# A helical minibinder against a Paraburkholderia acyl carrier protein

The binder covered a largely helical surface of an acyl carrier protein from Paraburkholderia, where exposed leucine, valine and methionine side chains lay among many aspartates and glutamates. The structures described here were models, and calculation rather than experiment decided whether each mutation strengthened binding, weakened it or left it alone.

Target sequence: MIETAVQKAIALQFGLGDASVNLDAPLSEYDADSLDLVELVMTIEDELDIEIPDDEFGDITLGTKLAGLTGRKLVEIATKFKG

Starting binder, 94 residues: SRDEIEKEKFLKELKKSLKKLNKEIIDMVKYHAGGNKYLLKRLDVLMDRVYEVQEESLKKIEGATVEEAKEIAIALIEELLSLAKEELRIVKAQ

Backbone model:
């Protein structure tokens, strides 16, 4: 399930152990930077066996630190590319 | 002119963002490379390419309107993230 895969990826990326991830919390809550996002997306791609084009994220990272990006948004993007 | 002033402000902020992104790329790749000298040499090569791509884009911005500069900057960021992603795939597969 896409939501579960995204929750697990966030937990893995930020060392949240068995904690339930709130998909509506911004990733900035975990002090995420642009490369944390890159690695998180790579984990999601591997778990779901999909490819998410890099152009989904370019303007999000320009001059900002993820502009309030949430796990919910990542679920939306992953759903777009999961066949 | 006003457009020139706006472009100079944008360029200053872009250069700050690029310095920060460069550090983030280096830190993330080093984290996964550990002390592996081959992977650290690959990082040196990657950063040469990162700097080259940045220099090319900054030159294009010199002759651009402020709106064109923003589009060039977005494309630059996309390319840099793509380069970082490919390197991370290699480093993490080791």
């Amino acid at each position: 399930m896409i939501e579960t895969a995204v929750q697990k990826a966030i937990a893995l990326q930020f060392g949240l152990g068995d904690a339930s991830v709130n998909l509506d919390a911004p990733l900035s809550e975990y002090d995420a930077d642009s490369l944390d996002l890159v690695e998180l997306v790579m984990t999601i791609e591997d778990e779901l066996d999909i490819e998410i084009p890099d152009d989904e994220f370019g303007d999000i990272t320009l001059g900002t630190k993820l502009a309030g990006l949430t796990g919910r948004k990542l679920v939306e993007i992953a759903t777009k590319f999961k066949g | 002119s006003r457009d020139e002033i706006e472009k100079e402000k944008f360029l200053k902020e872009l250069k700050k963002s690029l310095k920060k992104l460069n550090k983030e790329i280096i830190d993330m790749v080093k984290y996964h490379a550990g002390g592996n000298k081959y992977l650290l040499k690959r990082l040196d090569v990657l950063m040469d390419r990162v700097y080259e791509v940045q220099e090319e884009s900054l030159k294009k911005i010199e002759g651009a309107t402020v709106e064109e500069a923003k589009e060039i900057a977005i494309a630059l960021i996309e390319e840099l993230l793509s380069l970082a992603k490919e390197e991370l795939r290699i480093v993490k597969a080791q």

The starting binder met the target with its first and third helices. On helix 1, E24, I25 and M28 gathered around the target's L35, and H32 hydrogen-bonded to its E39. On helix 3, A73, I74 and I77 lay against the target's L62, while L81, K85 and L88 covered its V38 and M42. Further along this face, binder S82 hydrogen-bonded to target D54, and binder K85, R89 and K92 formed salt bridges with the acidic patch of D54, E45 and E39. Each round mutated the running best, initially this design, and was judged against it.

## Round 1: H32Y and V53A

Together, H32Y and V53A were predicted to weaken binding. Binder H32, on helix 1, had hydrogen-bonded to target E39, whereas V53, on helix 2, had no consistent contact with the target. The variant could not be placed on the target with confidence, so its new contacts were unknown. Either the larger ring at the interface or the smaller side chain on helix 2 could have been responsible, and neither was kept.

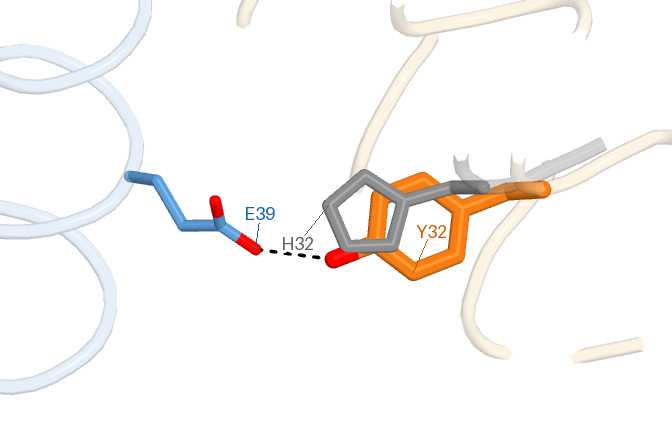
H32Y beside target E39, with the old side chain in gray, the new one in orange and the target's residue in blue. Here and below, any dashes link polar atoms that lie close in one sampled model; the description keeps to bonds found in a majority of the models.

## Round 2: E24A

E24A was strongly disfavored by the calculation. The binder's glutamate had rested against target D33 and L35, despite sharing the negative charge of D33. Alanine removed that possible repulsion, yet no reliable complex emerged. The packing supplied by the longer side chain may have been worth more than its charge cost, and E24 stayed.

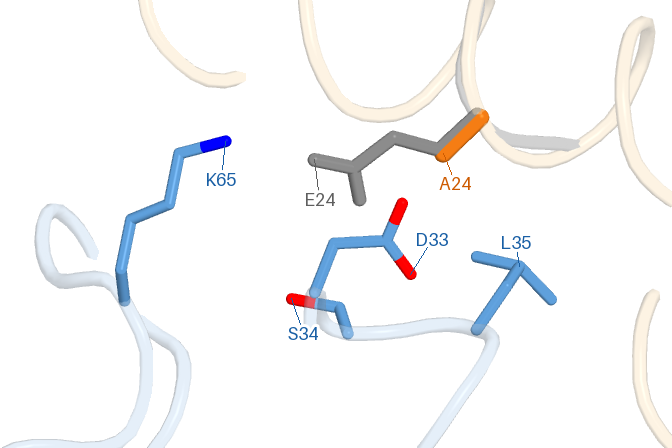
E24A, with the variant superimposed on the earlier design, near target D33, S34, L35 and K65.

## Round 3: M28F and A84I

Combining M28F with A84I gave a large predicted loss. Binder M28 had leaned on target L35 from helix 1, and A84 had only grazed the same leucine from helix 3. With both replaced, the binder's position became uncertain. A rigid ring and a branched side chain may have crowded L35, though their effects could not be separated. The pair was discarded.

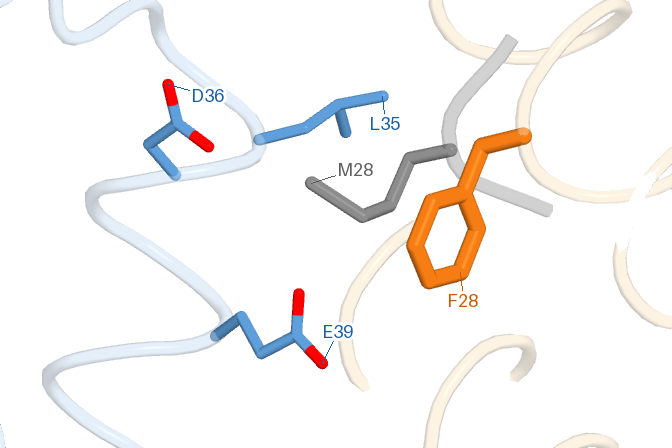
M28F alongside target L35, D36 and E39.

## Round 4: L21F

L21F was expected to hurt considerably. On binder helix 1, L21 had made only glancing contact with target S34 and L35. Phenylalanine offered more hydrophobic surface, but the modelling found no convincing arrangement of the two proteins. Light contact evidently did not guarantee room for a ring, and the leucine was retained.

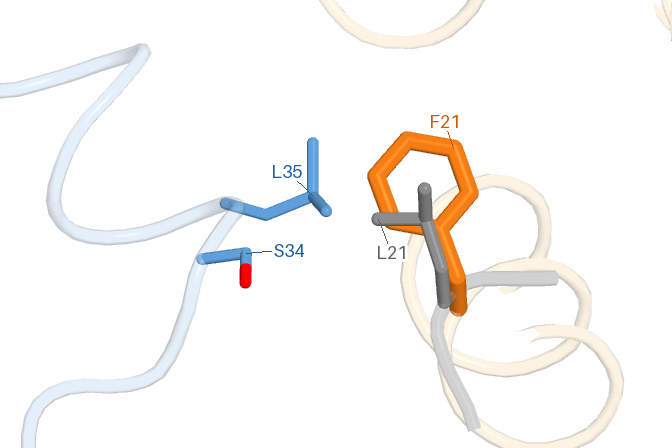
L21F next to target S34 and L35.

## Round 5: E78G

E78G left predicted binding essentially unchanged. The glutamate on binder helix 3 had lain against target D55, while glycine only brushed D54. Elsewhere, binder S17 gained a hydrogen bond to the backbone of target G63. The glutamate therefore appeared dispensable, although any benefit from removing an acid near these aspartates may have been offset by lost packing or by glycine's poor helix propensity. The starting design remained the running best.

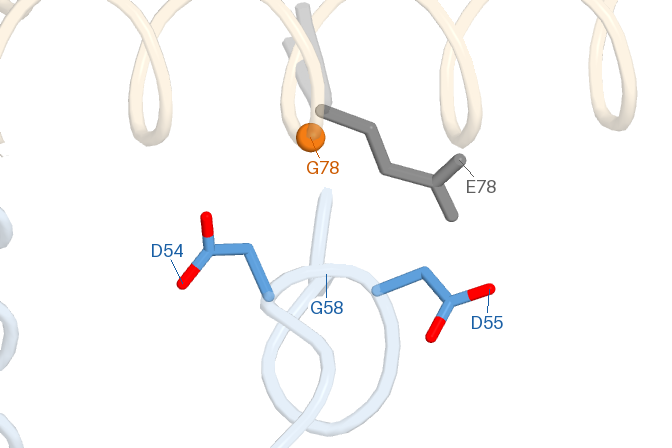
E78G opposite target D54, D55 and G58.

## Round 6: E24F and I77Y

The calculation strongly disfavored E24F with I77Y. Binder E24 had contacted target D33 and L35, and binder I77 had sat against target T61 and L62. With aromatic rings at both sites, no dependable model of the complex was obtained. The result agreed with the earlier sensitivity of position 24, but the tyrosine could also have contributed. Both mutations were dropped.

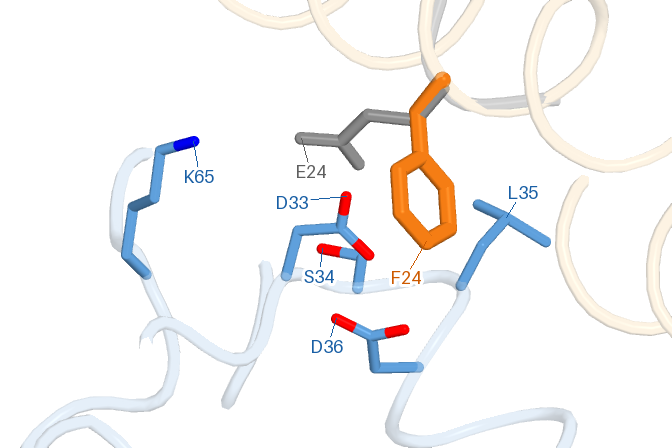
E24F, with the variant overlaid on the earlier design, near target D33, S34, L35, D36 and K65.

## Round 7: L88I

L88I was predicted to weaken binding. Both leucine and isoleucine at this helix 3 position packed against target M42, but the variant lost the distant contact between binder A73 and target L62. Isoleucine branches closer to the backbone and may have shifted how the helix sat, although the local contacts did not explain the loss. L88 was kept.

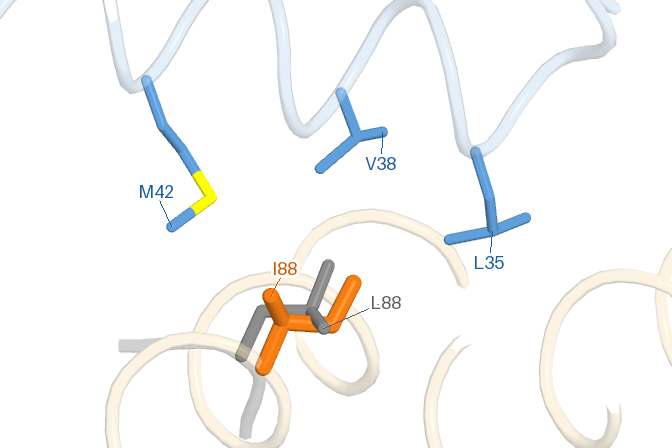
L88I with target L35, V38 and M42.

## Round 8: M28R

M28R produced a large predicted gain. Methionine on binder helix 1 had contacted only target L35. Arginine preserved that packing, extended it to E39, and formed salt bridges with target D33, D36 and E39. Its chemistry seemed well matched to a leucine ringed by acids, since the hydrocarbon stem could cover the leucine while the charged tip reached the carboxylates. This variant became the running best, and R28 was carried forward.

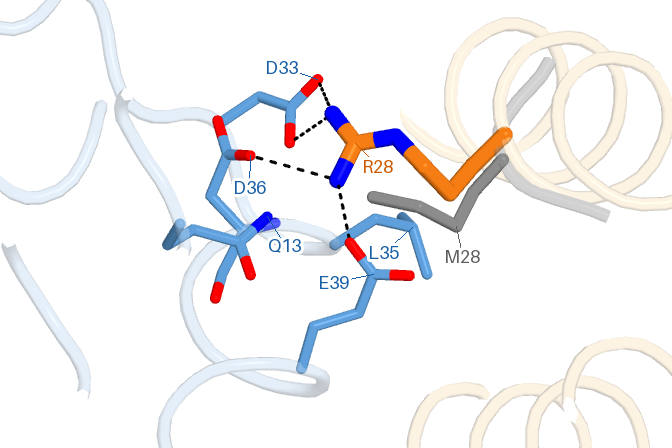
M28R among target Q13, D33, L35, D36 and E39.

## Round 9: H32Q and I77L

H32Q and I77L together were expected to hurt substantially. Glutamine at binder position 32 only skimmed target E39, losing the histidine's hydrogen bond. At position 77, isoleucine had rested on target G58 in the running best, and leucine lay against L62 instead. Binder K92 gained packing on target E39, but binder I25 lost its contact with L35. Either the missing hydrogen bond or the altered packing could have accounted for the result, and neither mutation was adopted.

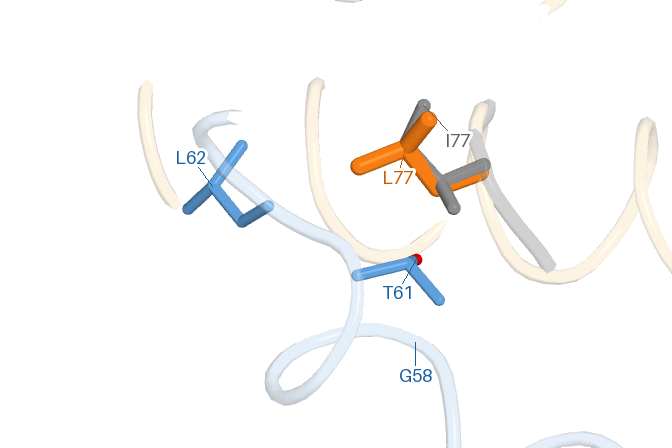
I77L near target G58, T61 and L62.

## Round 10: I77M and E78A

The calculation favored I77M combined with E78A. Where binder I77 had contacted target G58, methionine spanned G58, T61 and L62. Next to it, alanine gave up the glutamate's packing on target D55 and lightly touched D54, D55 and G58. Binder E24 also gained a hydrogen bond to the backbone of target S34, and binder L81 reached target F57.

A flexible methionine and a small, uncharged neighbor may have let helix 3 settle more closely, but neither mutation could be credited alone. Both joined R28 in the new running best.

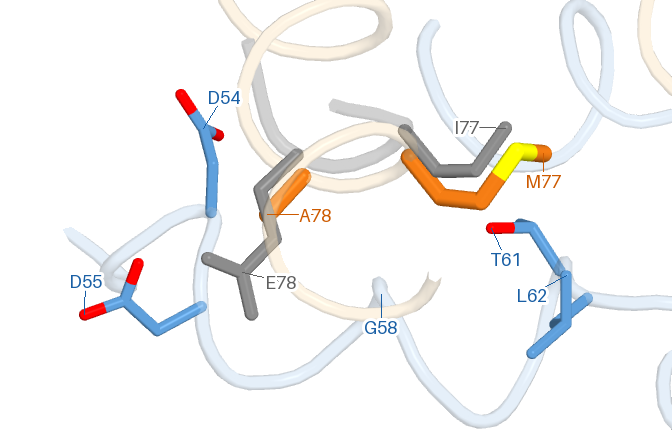
I77M and E78A facing target D54, D55, G58, T61 and L62.

## Round 11: H32Y

On its own, H32Y made no appreciable difference to predicted binding. Tyrosine preserved the hydrogen bond to target E39 and also packed against that residue. Binder L88 gained contact with target V38, while binder R28 lost its packing on E39 and I25 lost its packing on L35, so the changes may have cancelled out. This tolerance suggested that the loss in round 1 had involved V53A or the earlier binder sequence. H32 stayed in the running best.

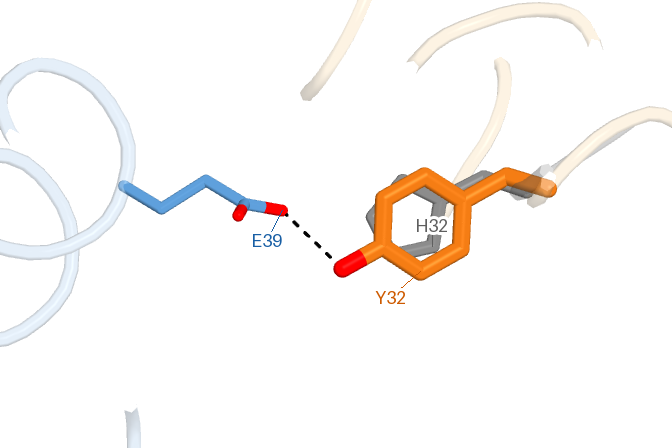
H32Y and the neighboring target residue E39.

## Round 12: E6K and H32Y

Pairing E6K with H32Y was neutral in the calculation. Neither glutamate nor lysine at position 6, early in binder helix 1, made lasting contact with the target. Y32 again hydrogen-bonded to and packed against target E39. Binder L88 picked up target V38 and E39, while R28 again lost its packing on E39. Reversing a charge away from the interface added nothing evident to H32Y, and the running best was unchanged.

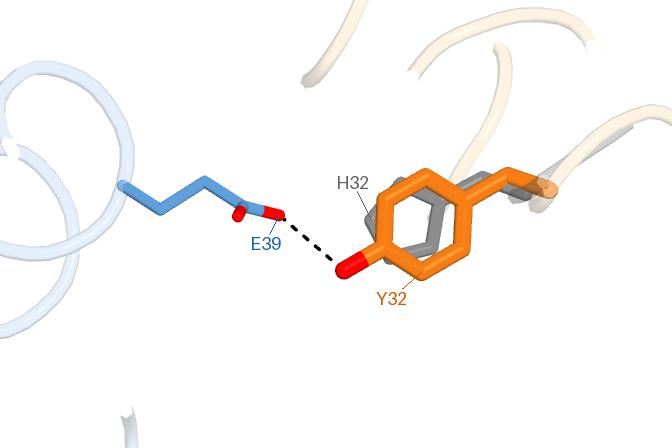
H32Y, from the variant that also carried E6K, beside target E39.

## Round 13: I5K

I5K was expected neither to help nor to hurt. Position 5, near the start of binder helix 1, had no steady contact with the target as either isoleucine or lysine. As in round 12, extra positive charge offered no apparent advantage without an acidic partner within reach. The mutation was not carried forward.

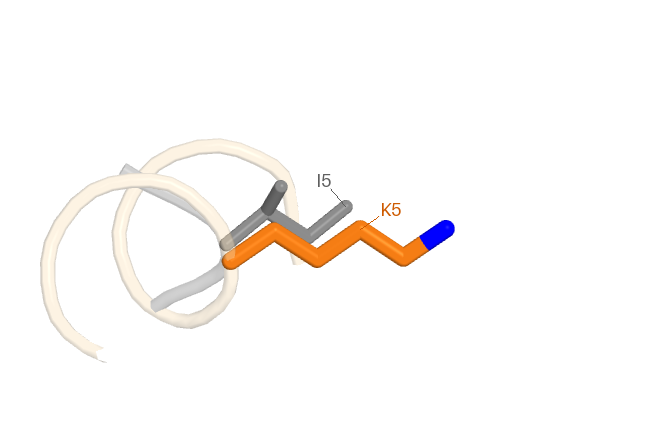
I5K, with no target residue close enough to be drawn.

## Round 14: A78F and S82R

A78F with S82R was predicted to weaken binding sharply. Phenylalanine pressed against target D54, D55 and G58, which the binder's alanine had touched only lightly. One helical turn away, arginine made no salt bridge and barely reached target D54, giving up the serine's hydrogen bond and packing.

Binder R89 gained contact with target M42, but the hydrogen bond from binder E24 to target S34 disappeared, as did the packing of binder F10 on target L62 and binder I74 on target G58. The added bulk may have pushed the binder out of position. The pair was rejected without isolating either mutation.

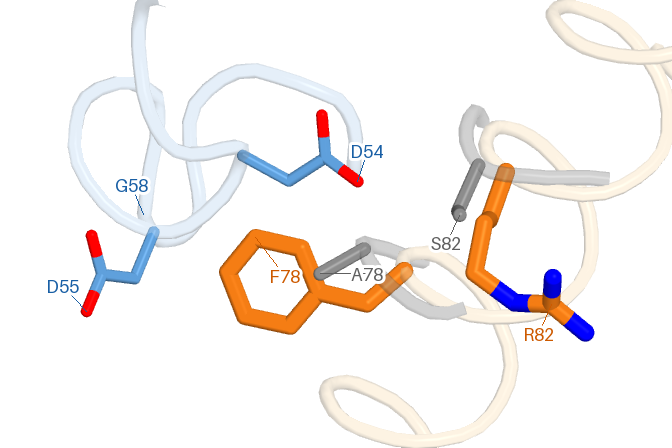
A78F and S82R opposite target D54, D55 and G58.

## Round 15: A84F and L88M

A large predicted loss followed A84F and L88M, both on binder helix 3. Phenylalanine replaced alanine's slight contact with target L35 by packing on both L35 and V38, and methionine covered target M42 as leucine had. Binder L21 also gained packing on L35. However, binder E24 lost its hydrogen bond to target S34, and binder L81 lost contact with target F57. The ring may have acted as a wedge, although a cost from replacing L88 was also plausible after round 7. Neither mutation was retained.

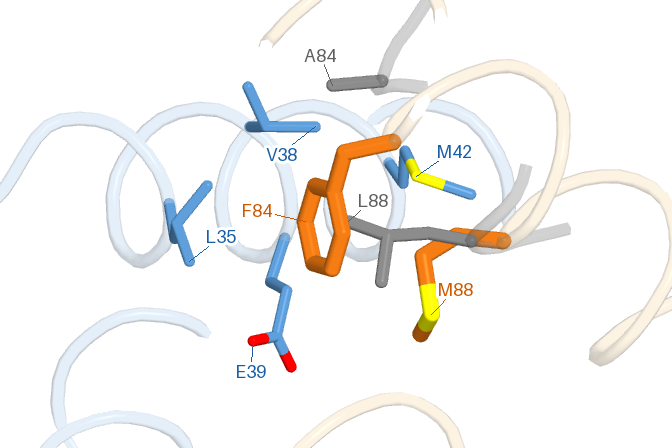
A84F and L88M near target L35, V38, E39 and M42.

## Round 16: E24Q and A73V

E24Q together with A73V was heavily disfavored by the calculation. Glutamine kept the packing on target D33 and L35 and removed the like-charge pairing, but lost the hydrogen bond to the S34 backbone. Valine on binder helix 3 contacted target L62 as alanine had, while binder F10 lost its contact with that leucine. A new hydrogen bond from binder K85 to the backbone of target I52 did not compensate. The glutamate may have been the better hydrogen-bond acceptor, or valine may have displaced F10, and both mutations were set aside.

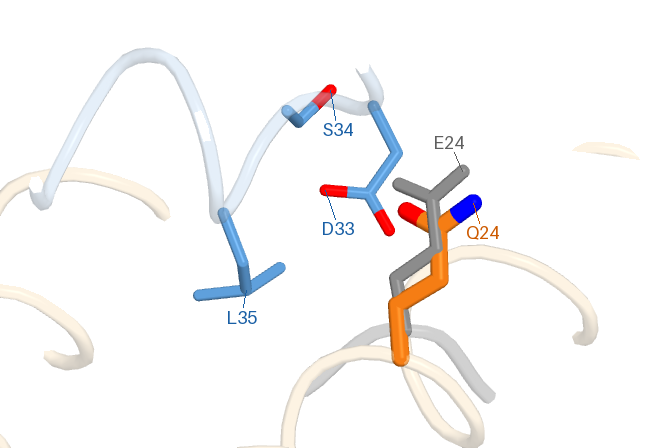
E24Q beside target D33, S34 and L35.

## The final design

The best design overall came from round 10 and carried M28R, I77M and E78A. Its interface was modelled with confidence, and it was predicted to bind much more strongly than the starting design.

Final binder: SRDEIEKEKFLKELKKSLKKLNKEIIDRVKYHAGGNKYLLKRLDVLMDRVYEVQEESLKKIEGATVEEAKEIAIALMAELLSLAKEELRIVKAQ

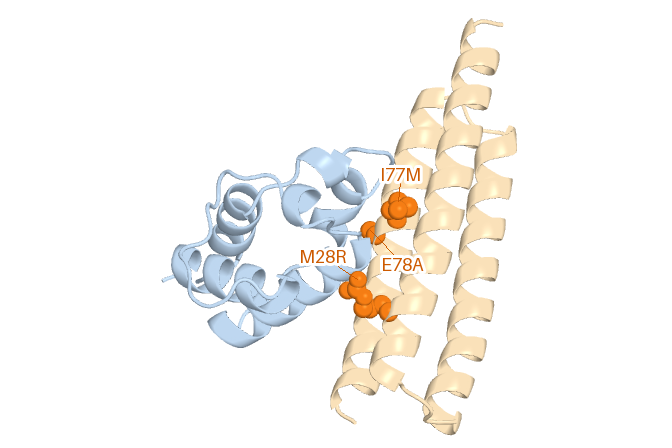
The whole final complex, with the target in pale blue, the binder in pale orange and the side chains that differ from the start as orange spheres.

## What the predictions favored for this target

The predictions favored hydrophobic packing bordered by positive charges placed within reach of the target's acids. The clearest case was arginine at binder position 28, which covered target L35 and paired with D33, D36 and E39. Binder K85, R89 and K92 supplied further salt bridges to target D54, E45 and E39, although these positions were never varied. Lysines added away from the interface brought no predicted benefit.

Around target L35, the favored design kept binder I25 and E24. Every variant that replaced E24 fared much worse despite the nearby target D33, though only alanine was tested alone. At binder position 32, histidine and tyrosine were comparable in the improved design, and both hydrogen-bonded to target E39.

On helix 3, the calculation favored a flexible methionine at position 77, across target G58, T61 and L62, together with a small alanine at 78. Binder F10 and A73 also covered target L62, S82 hydrogen-bonded to target D54, and L81 and L88 lay on target V38 and M42 respectively, with leucine preferred to isoleucine at 88.

The main feature to avoid, according to the predictions, was extra bulk at close-fitting sites. Phenylalanine at binder position 21 was disfavored alone, and variants with aromatic rings at 24, 28, 77, 78 or 84, or with larger side chains at 73 or 82, were disfavored as paired mutations. New local contacts did not ensure a predicted gain when established ones were lost elsewhere.